Biochemist: The target is a DUF4258 domain-containing protein from Bacillales, or possibly one domain of it. What is the site like?

Structural biologist: It spans strands, helices and loops, mixing charged side chains with hydrophobic ones.

Biochemist: The target sequence is: MKWSEVRQQFPNRCVLIESLKAKSVHNERIIEEMSVVDDFDNGNDAWKIYKKLHDTDQSRELYIIHTNNEKIKILEQPYVGIRRKHEVSNG

The starting binder, an antibody Fv numbered sequentially along each chain, is: VH: QVQLQQSGPRLVRPSQTLSLTCAISGDSITSRGRHWSWIRQSPSRGLEWLGRTLALVFPLNKYAVSVESRITVNPDTSRNQFTLQLNSVTPEDTALYYCARLRWFNRSSADGFYWGQGTLVTVSS VL: QSALTQPASVSGSPGQSITISCTGTSSDGGKGKFVHWYQQHPDKAPKVLLYENSKRASGVSSRFSGSKSGNTASLTISGLQAEDQADYHCQSYVKGSRLVFGGGTKLTVL

How are candidates compared?

Structural biologist: Each is made from the best design so far, the reference, and displaces it only by ranking higher. All structures and binding changes come from computed predictions of the interface, not from measurements.

Biochemist: Which way does binding change, if at all, with heavy-chain H35→F in CDR-H1?

Structural biologist: No real change is predicted. The histidine only grazes target V36, whereas the phenylalanine rests against target V37. Heavy-chain F105, however, loses its packing with target Q9 and F10, which may cancel the gain.

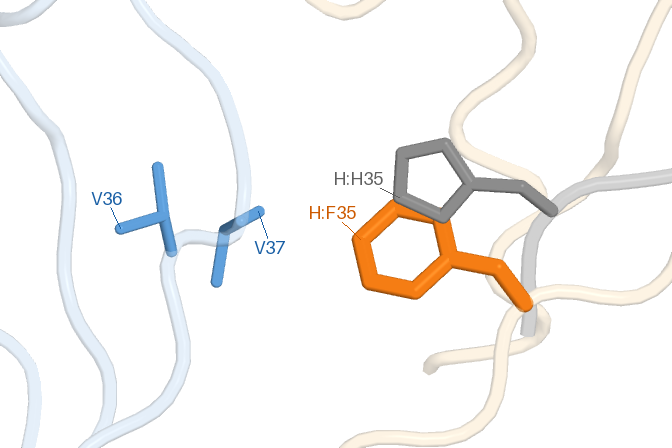
Heavy-chain H35→F beside target V36 and V37, with the old side chain gray, the new one orange and target residues blue. Only one of the repeated predictions is pictured each time, with dashes for its possible hydrogen bonds; the discussion ignores those that don't recur across predictions.

Biochemist: Is binding worse or better with heavy-chain L54→M in CDR-H2 and F105→V in CDR-H3?

Structural biologist: Neither, by the prediction. Methionine meets target V37 as leucine does. Valine gives up the ring's contacts with target M1, Q9 and F10 and just brushes L20. Light-chain F34 and K55 both pick up target E5, perhaps compensating.

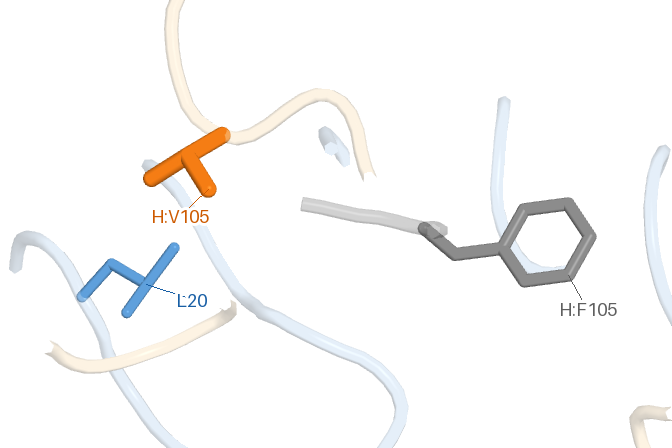
Heavy-chain F105→V near target L20, with the old binder laid onto the new pose.

Biochemist: Does heavy-chain W104→G in CDR-H3 make the binder stickier?

Structural biologist: Yes, it is predicted to be far stickier, and this becomes the reference. Tryptophan lies against target F10, while glycine makes no steady contact. Elsewhere, heavy-chain framework residue K62 gains a salt bridge to target D39 and a hydrogen bond to its backbone, despite nearing the positive target R13. Removing a bulky ring may let the binder settle more comfortably.

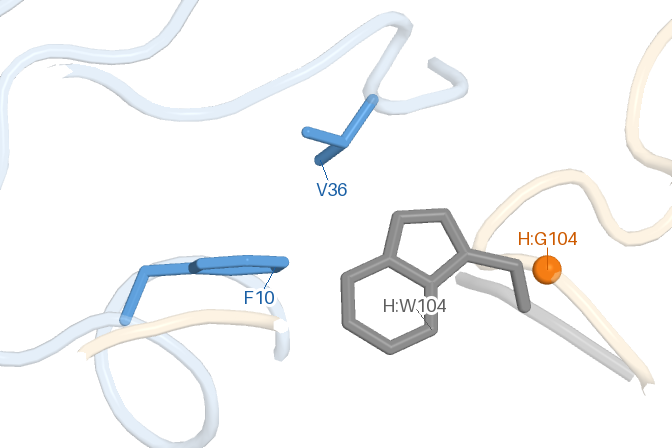
Heavy-chain W104→G with target F10 and V36.

Biochemist: What affinity change is expected for heavy-chain F58→V in CDR-H2?

Structural biologist: A predicted decrease. Phenylalanine covers helical target residues I49, K52 and L53, but valine reaches only K52, so it is probably too short for this patch. Light-chain S97 also loses its hydrogen bonds to target D38 and D39.

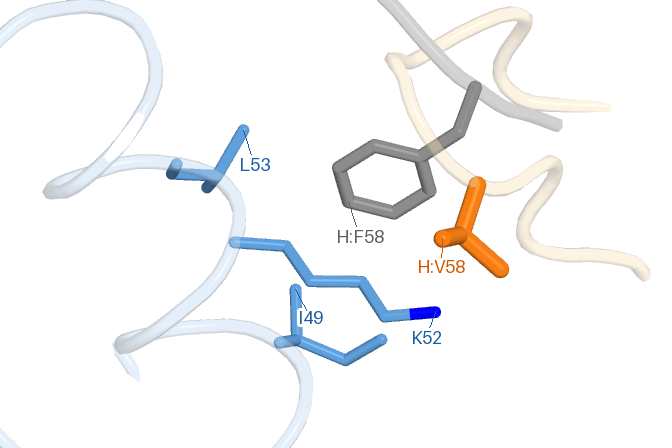
Heavy-chain F58→V with target I49, K52 and L53.

Biochemist: Could heavy-chain R32→K in CDR-H1 give a tighter hold?

Structural biologist: No, the modelled hold is far looser. Both side chains form a salt bridge with target E18 and sit near target R60, but only arginine packs against R60. Its flat guanidinium group may supply a fit that charge alone cannot, though the visible change is small for so large a drop.

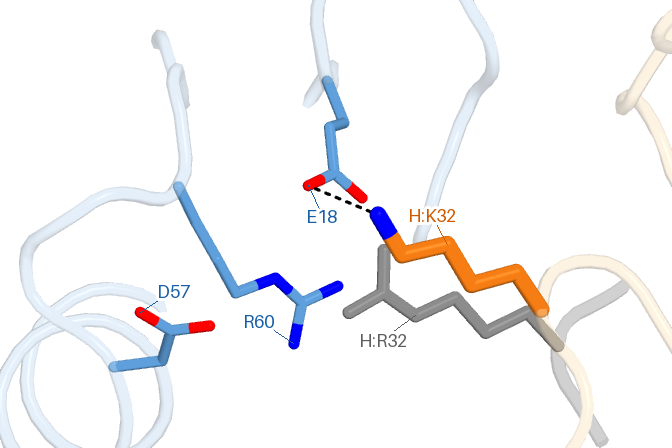
Heavy-chain R32→K with target E18, D57 and R60.

Biochemist: Which direction does affinity move with heavy-chain H35→R and, in CDR-H3, N106→G?

Structural biologist: Upward in the prediction, so both join the reference. Where histidine has no steady contact, arginine hydrogen-bonds to the backbone of target V36 and V37, a natural role for a long donor beside a strand. Asparagine leans on target S35, while glycine only skims it and its surroundings. Heavy-chain R32 also gains a salt bridge with target D57. Neither replacement can be credited alone.

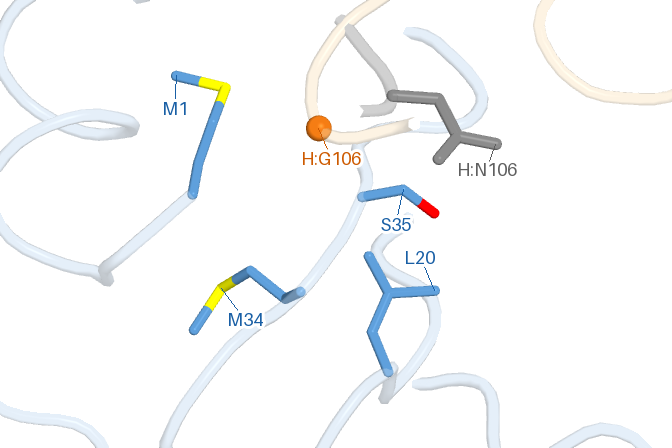
Heavy-chain N106→G with target M1, L20, M34 and S35.

Biochemist: Does binding shift either way with light-chain Y93→F in CDR-L3?

Structural biologist: Predicted binding stays about level. Either ring makes only glancing contact with target Q9, suggesting that the hydroxyl contributes little.

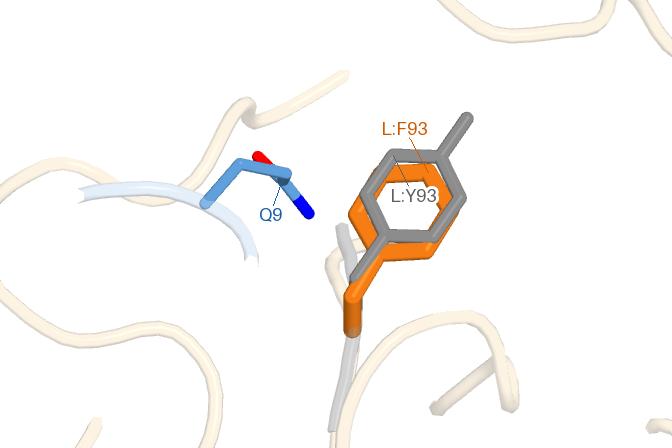
Light-chain Y93→F near target Q9.

Biochemist: Is binding better or worse with heavy-chain F58→M plus light-chain S97→E in CDR-L3?

Structural biologist: Neither, as computed. Methionine only brushes target I49 and K52, where phenylalanine packs. Glutamate trades serine's hydrogen bonds with target D38 and D39 for a negative charge beside those acids. Both changes look unfavorable, so the contacts do not explain this tolerance.

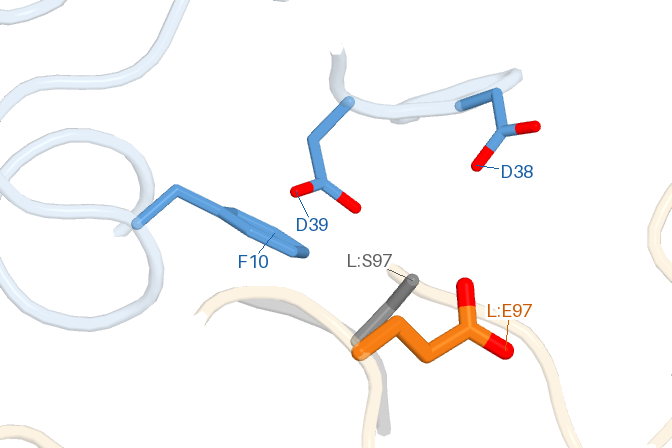
Light-chain S97→E with target F10, D38 and D39.

Biochemist: Is the binder stickier with light-chain K95→Y in CDR-L3?

Structural biologist: No, it is predicted to be about equally sticky. Both side chains hardly reach target D39, so the lysine's charge seems dispensable.

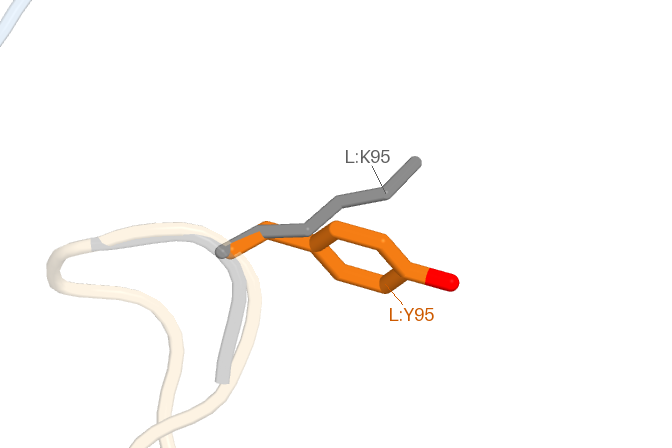
Light-chain K95→Y, with no target residue close enough to be drawn.

Biochemist: What should happen to affinity with heavy-chain L56→Y in CDR-H2?

Structural biologist: No change to speak of is expected. Tyrosine keeps leucine's packing against target L53 and extends to R60, while heavy-chain V57 also reaches target L53. The added contact brings no evident benefit.

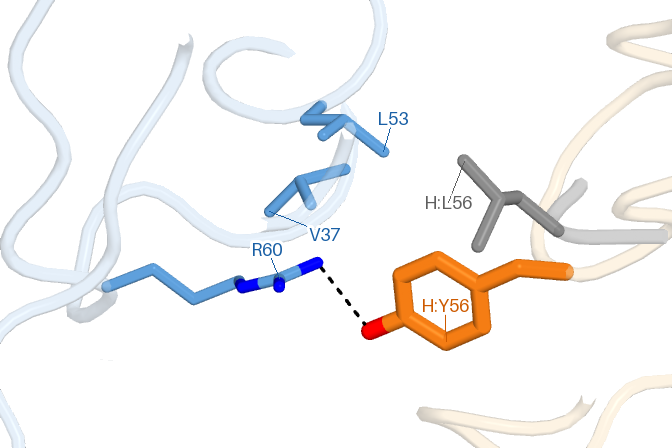
Heavy-chain L56→Y with target V37, L53 and R60.

Biochemist: Could light-chain F34→Y in CDR-L1 tighten the hold?

Structural biologist: No, the modelled hold stays similar. Both residues set a ring against target M1 and hydrogen-bond to target Q9 through their backbone, and neither interaction needs a hydroxyl.

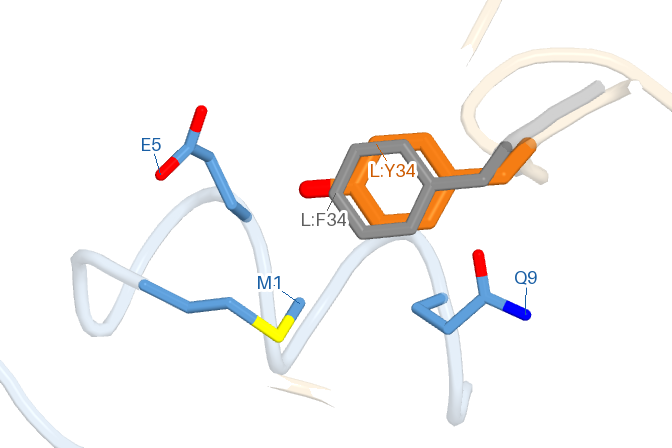
Light-chain F34→Y with target M1, E5 and Q9.

Biochemist: Where does affinity go with heavy-chain R35→E and light-chain G96→I in CDR-L3?

Structural biologist: Sharply downward in the prediction. In the reference, the arginine bonds to the backbone of target V36 and V37, and the glycine lightly touches target Q9, F10 and D39. This candidate cannot be placed reliably, so its contacts are unknown. Glutamate cannot donate those hydrogen bonds and isoleucine might crowd the interface, but either cause is conjecture.

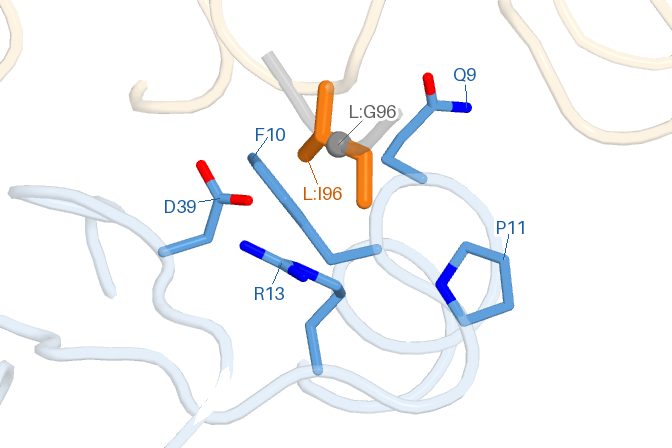
Light-chain G96→I with target Q9, F10, P11, R13 and D39.

Biochemist: In which direction, if any, does light-chain S97→M change binding?

Structural biologist: Predicted binding deteriorates. Serine's hydrogen bonds to target D38 and D39 give way to packing against F10 and D39, and heavy-chain K62 loses its bond to the target D39 backbone. A nonpolar side chain may suit this spot poorly. Losing serine's bonds is not the whole explanation, since the glutamate candidate loses them too and holds level.

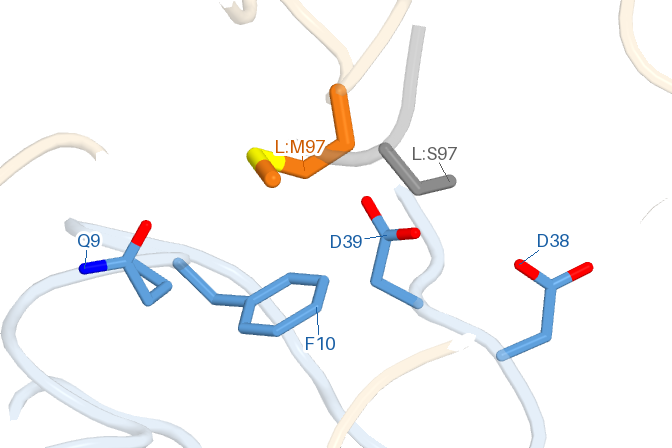
Light-chain S97→M with target Q9, F10, D38 and D39.

Biochemist: Is binding worse or better with heavy-chain R35→K and G106→E?

Structural biologist: Far worse, as modelled. Lysine keeps the backbone bond to target V36 but misses V37, and glutamate finds no steady partner where glycine skims the surface. The pose shifts, and heavy-chain R32 exchanges its salt bridges with target E18 and D57 for bonds to the backbone of S19 and L20. Either replacement, or both, could be responsible.

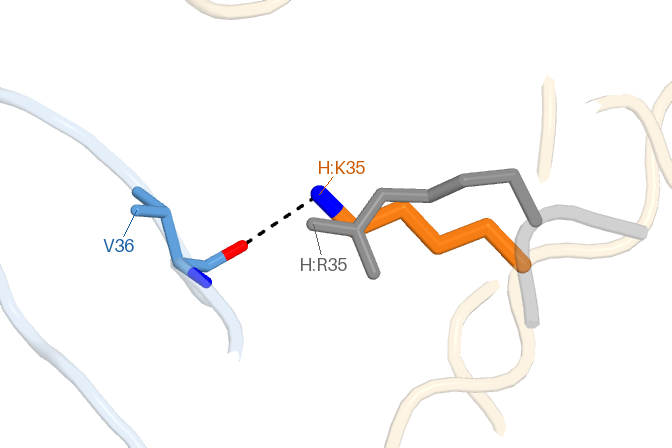
Heavy-chain R35→K near target V36, with the old binder laid onto the new pose.

Biochemist: Do heavy-chain L56→F and light-chain Y93→N make it stickier?

Structural biologist: No, about equally sticky by prediction. Phenylalanine adds target V37 to leucine's contact with L53. Asparagine hydrogen-bonds to the backbone of target Q9, which tyrosine only grazes. The contacts leave it unclear why these additions do not help.

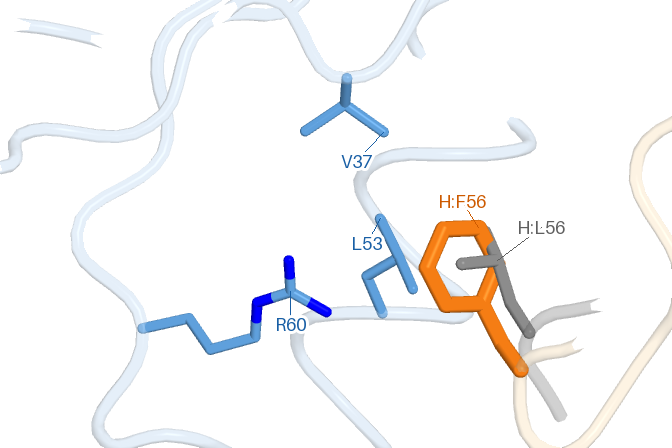
Heavy-chain L56→F with target V37, L53 and R60.

Biochemist: What is the expected affinity change when heavy-chain L56→F comes with light-chain V94→Q in CDR-L3?

Structural biologist: Essentially none is predicted. Phenylalanine again meets target V37 as well as L53, while neither valine nor glutamine steadily engages the target.

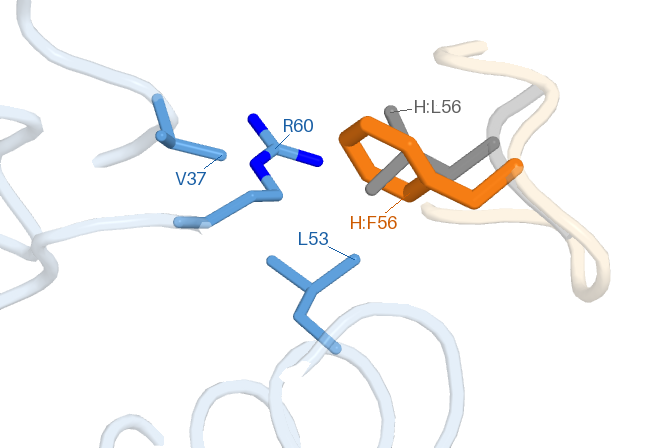
Heavy-chain L56→F in this candidate, beside target V37, L53 and R60.

Biochemist: Which design is best overall?

Structural biologist: The one carrying heavy-chain H35→R, W104→G and N106→G. It ranks far above the start, with a confidently predicted interface. Its sequence is: VH: QVQLQQSGPRLVRPSQTLSLTCAISGDSITSRGRRWSWIRQSPSRGLEWLGRTLALVFPLNKYAVSVESRITVNPDTSRNQFTLQLNSVTPEDTALYYCARLRGFGRSSADGFYWGQGTLVTVSS VL: QSALTQPASVSGSPGQSITISCTGTSSDGGKGKFVHWYQQHPDKAPKVLLYENSKRASGVSSRFSGSKSGNTASLTISGLQAEDQADYHCQSYVKGSRLVFGGGTKLTVL

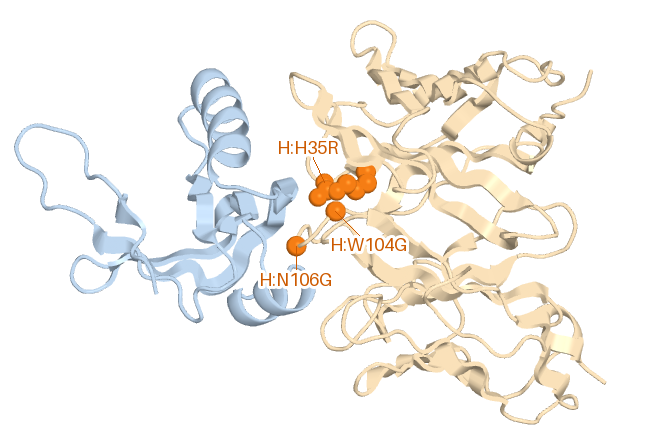
The whole final complex, with the target pale blue, the binder pale orange and side chains that differ from the start as orange spheres.

Biochemist: So what does this target want from a binder?

Structural biologist: The predictions favor arginine at heavy-chain 32, bridging target E18 and D57, and glycine over tryptophan at heavy-chain 104. They also favor, as a pair, glycine at heavy-chain 106 and arginine at heavy-chain 35, which bonds to the target's strand backbone.

A large hydrophobic side chain at heavy-chain 58 suits target I49, K52 and L53. The acidic target D38 and D39 are met by heavy-chain R52 and K62 and light-chain S97, while heavy-chain F105 and light-chain K33 and F34 cover the region around target M1 and Q9.

The predictions argue against lysine at heavy-chain 32, valine at heavy-chain 58, methionine at light-chain 97, and both paired replacements that remove heavy-chain R35. Aromatic rings at heavy-chain 56 and the replacements tried at light-chain 34 and 93 to 95 are tolerated, but offer no predicted gain.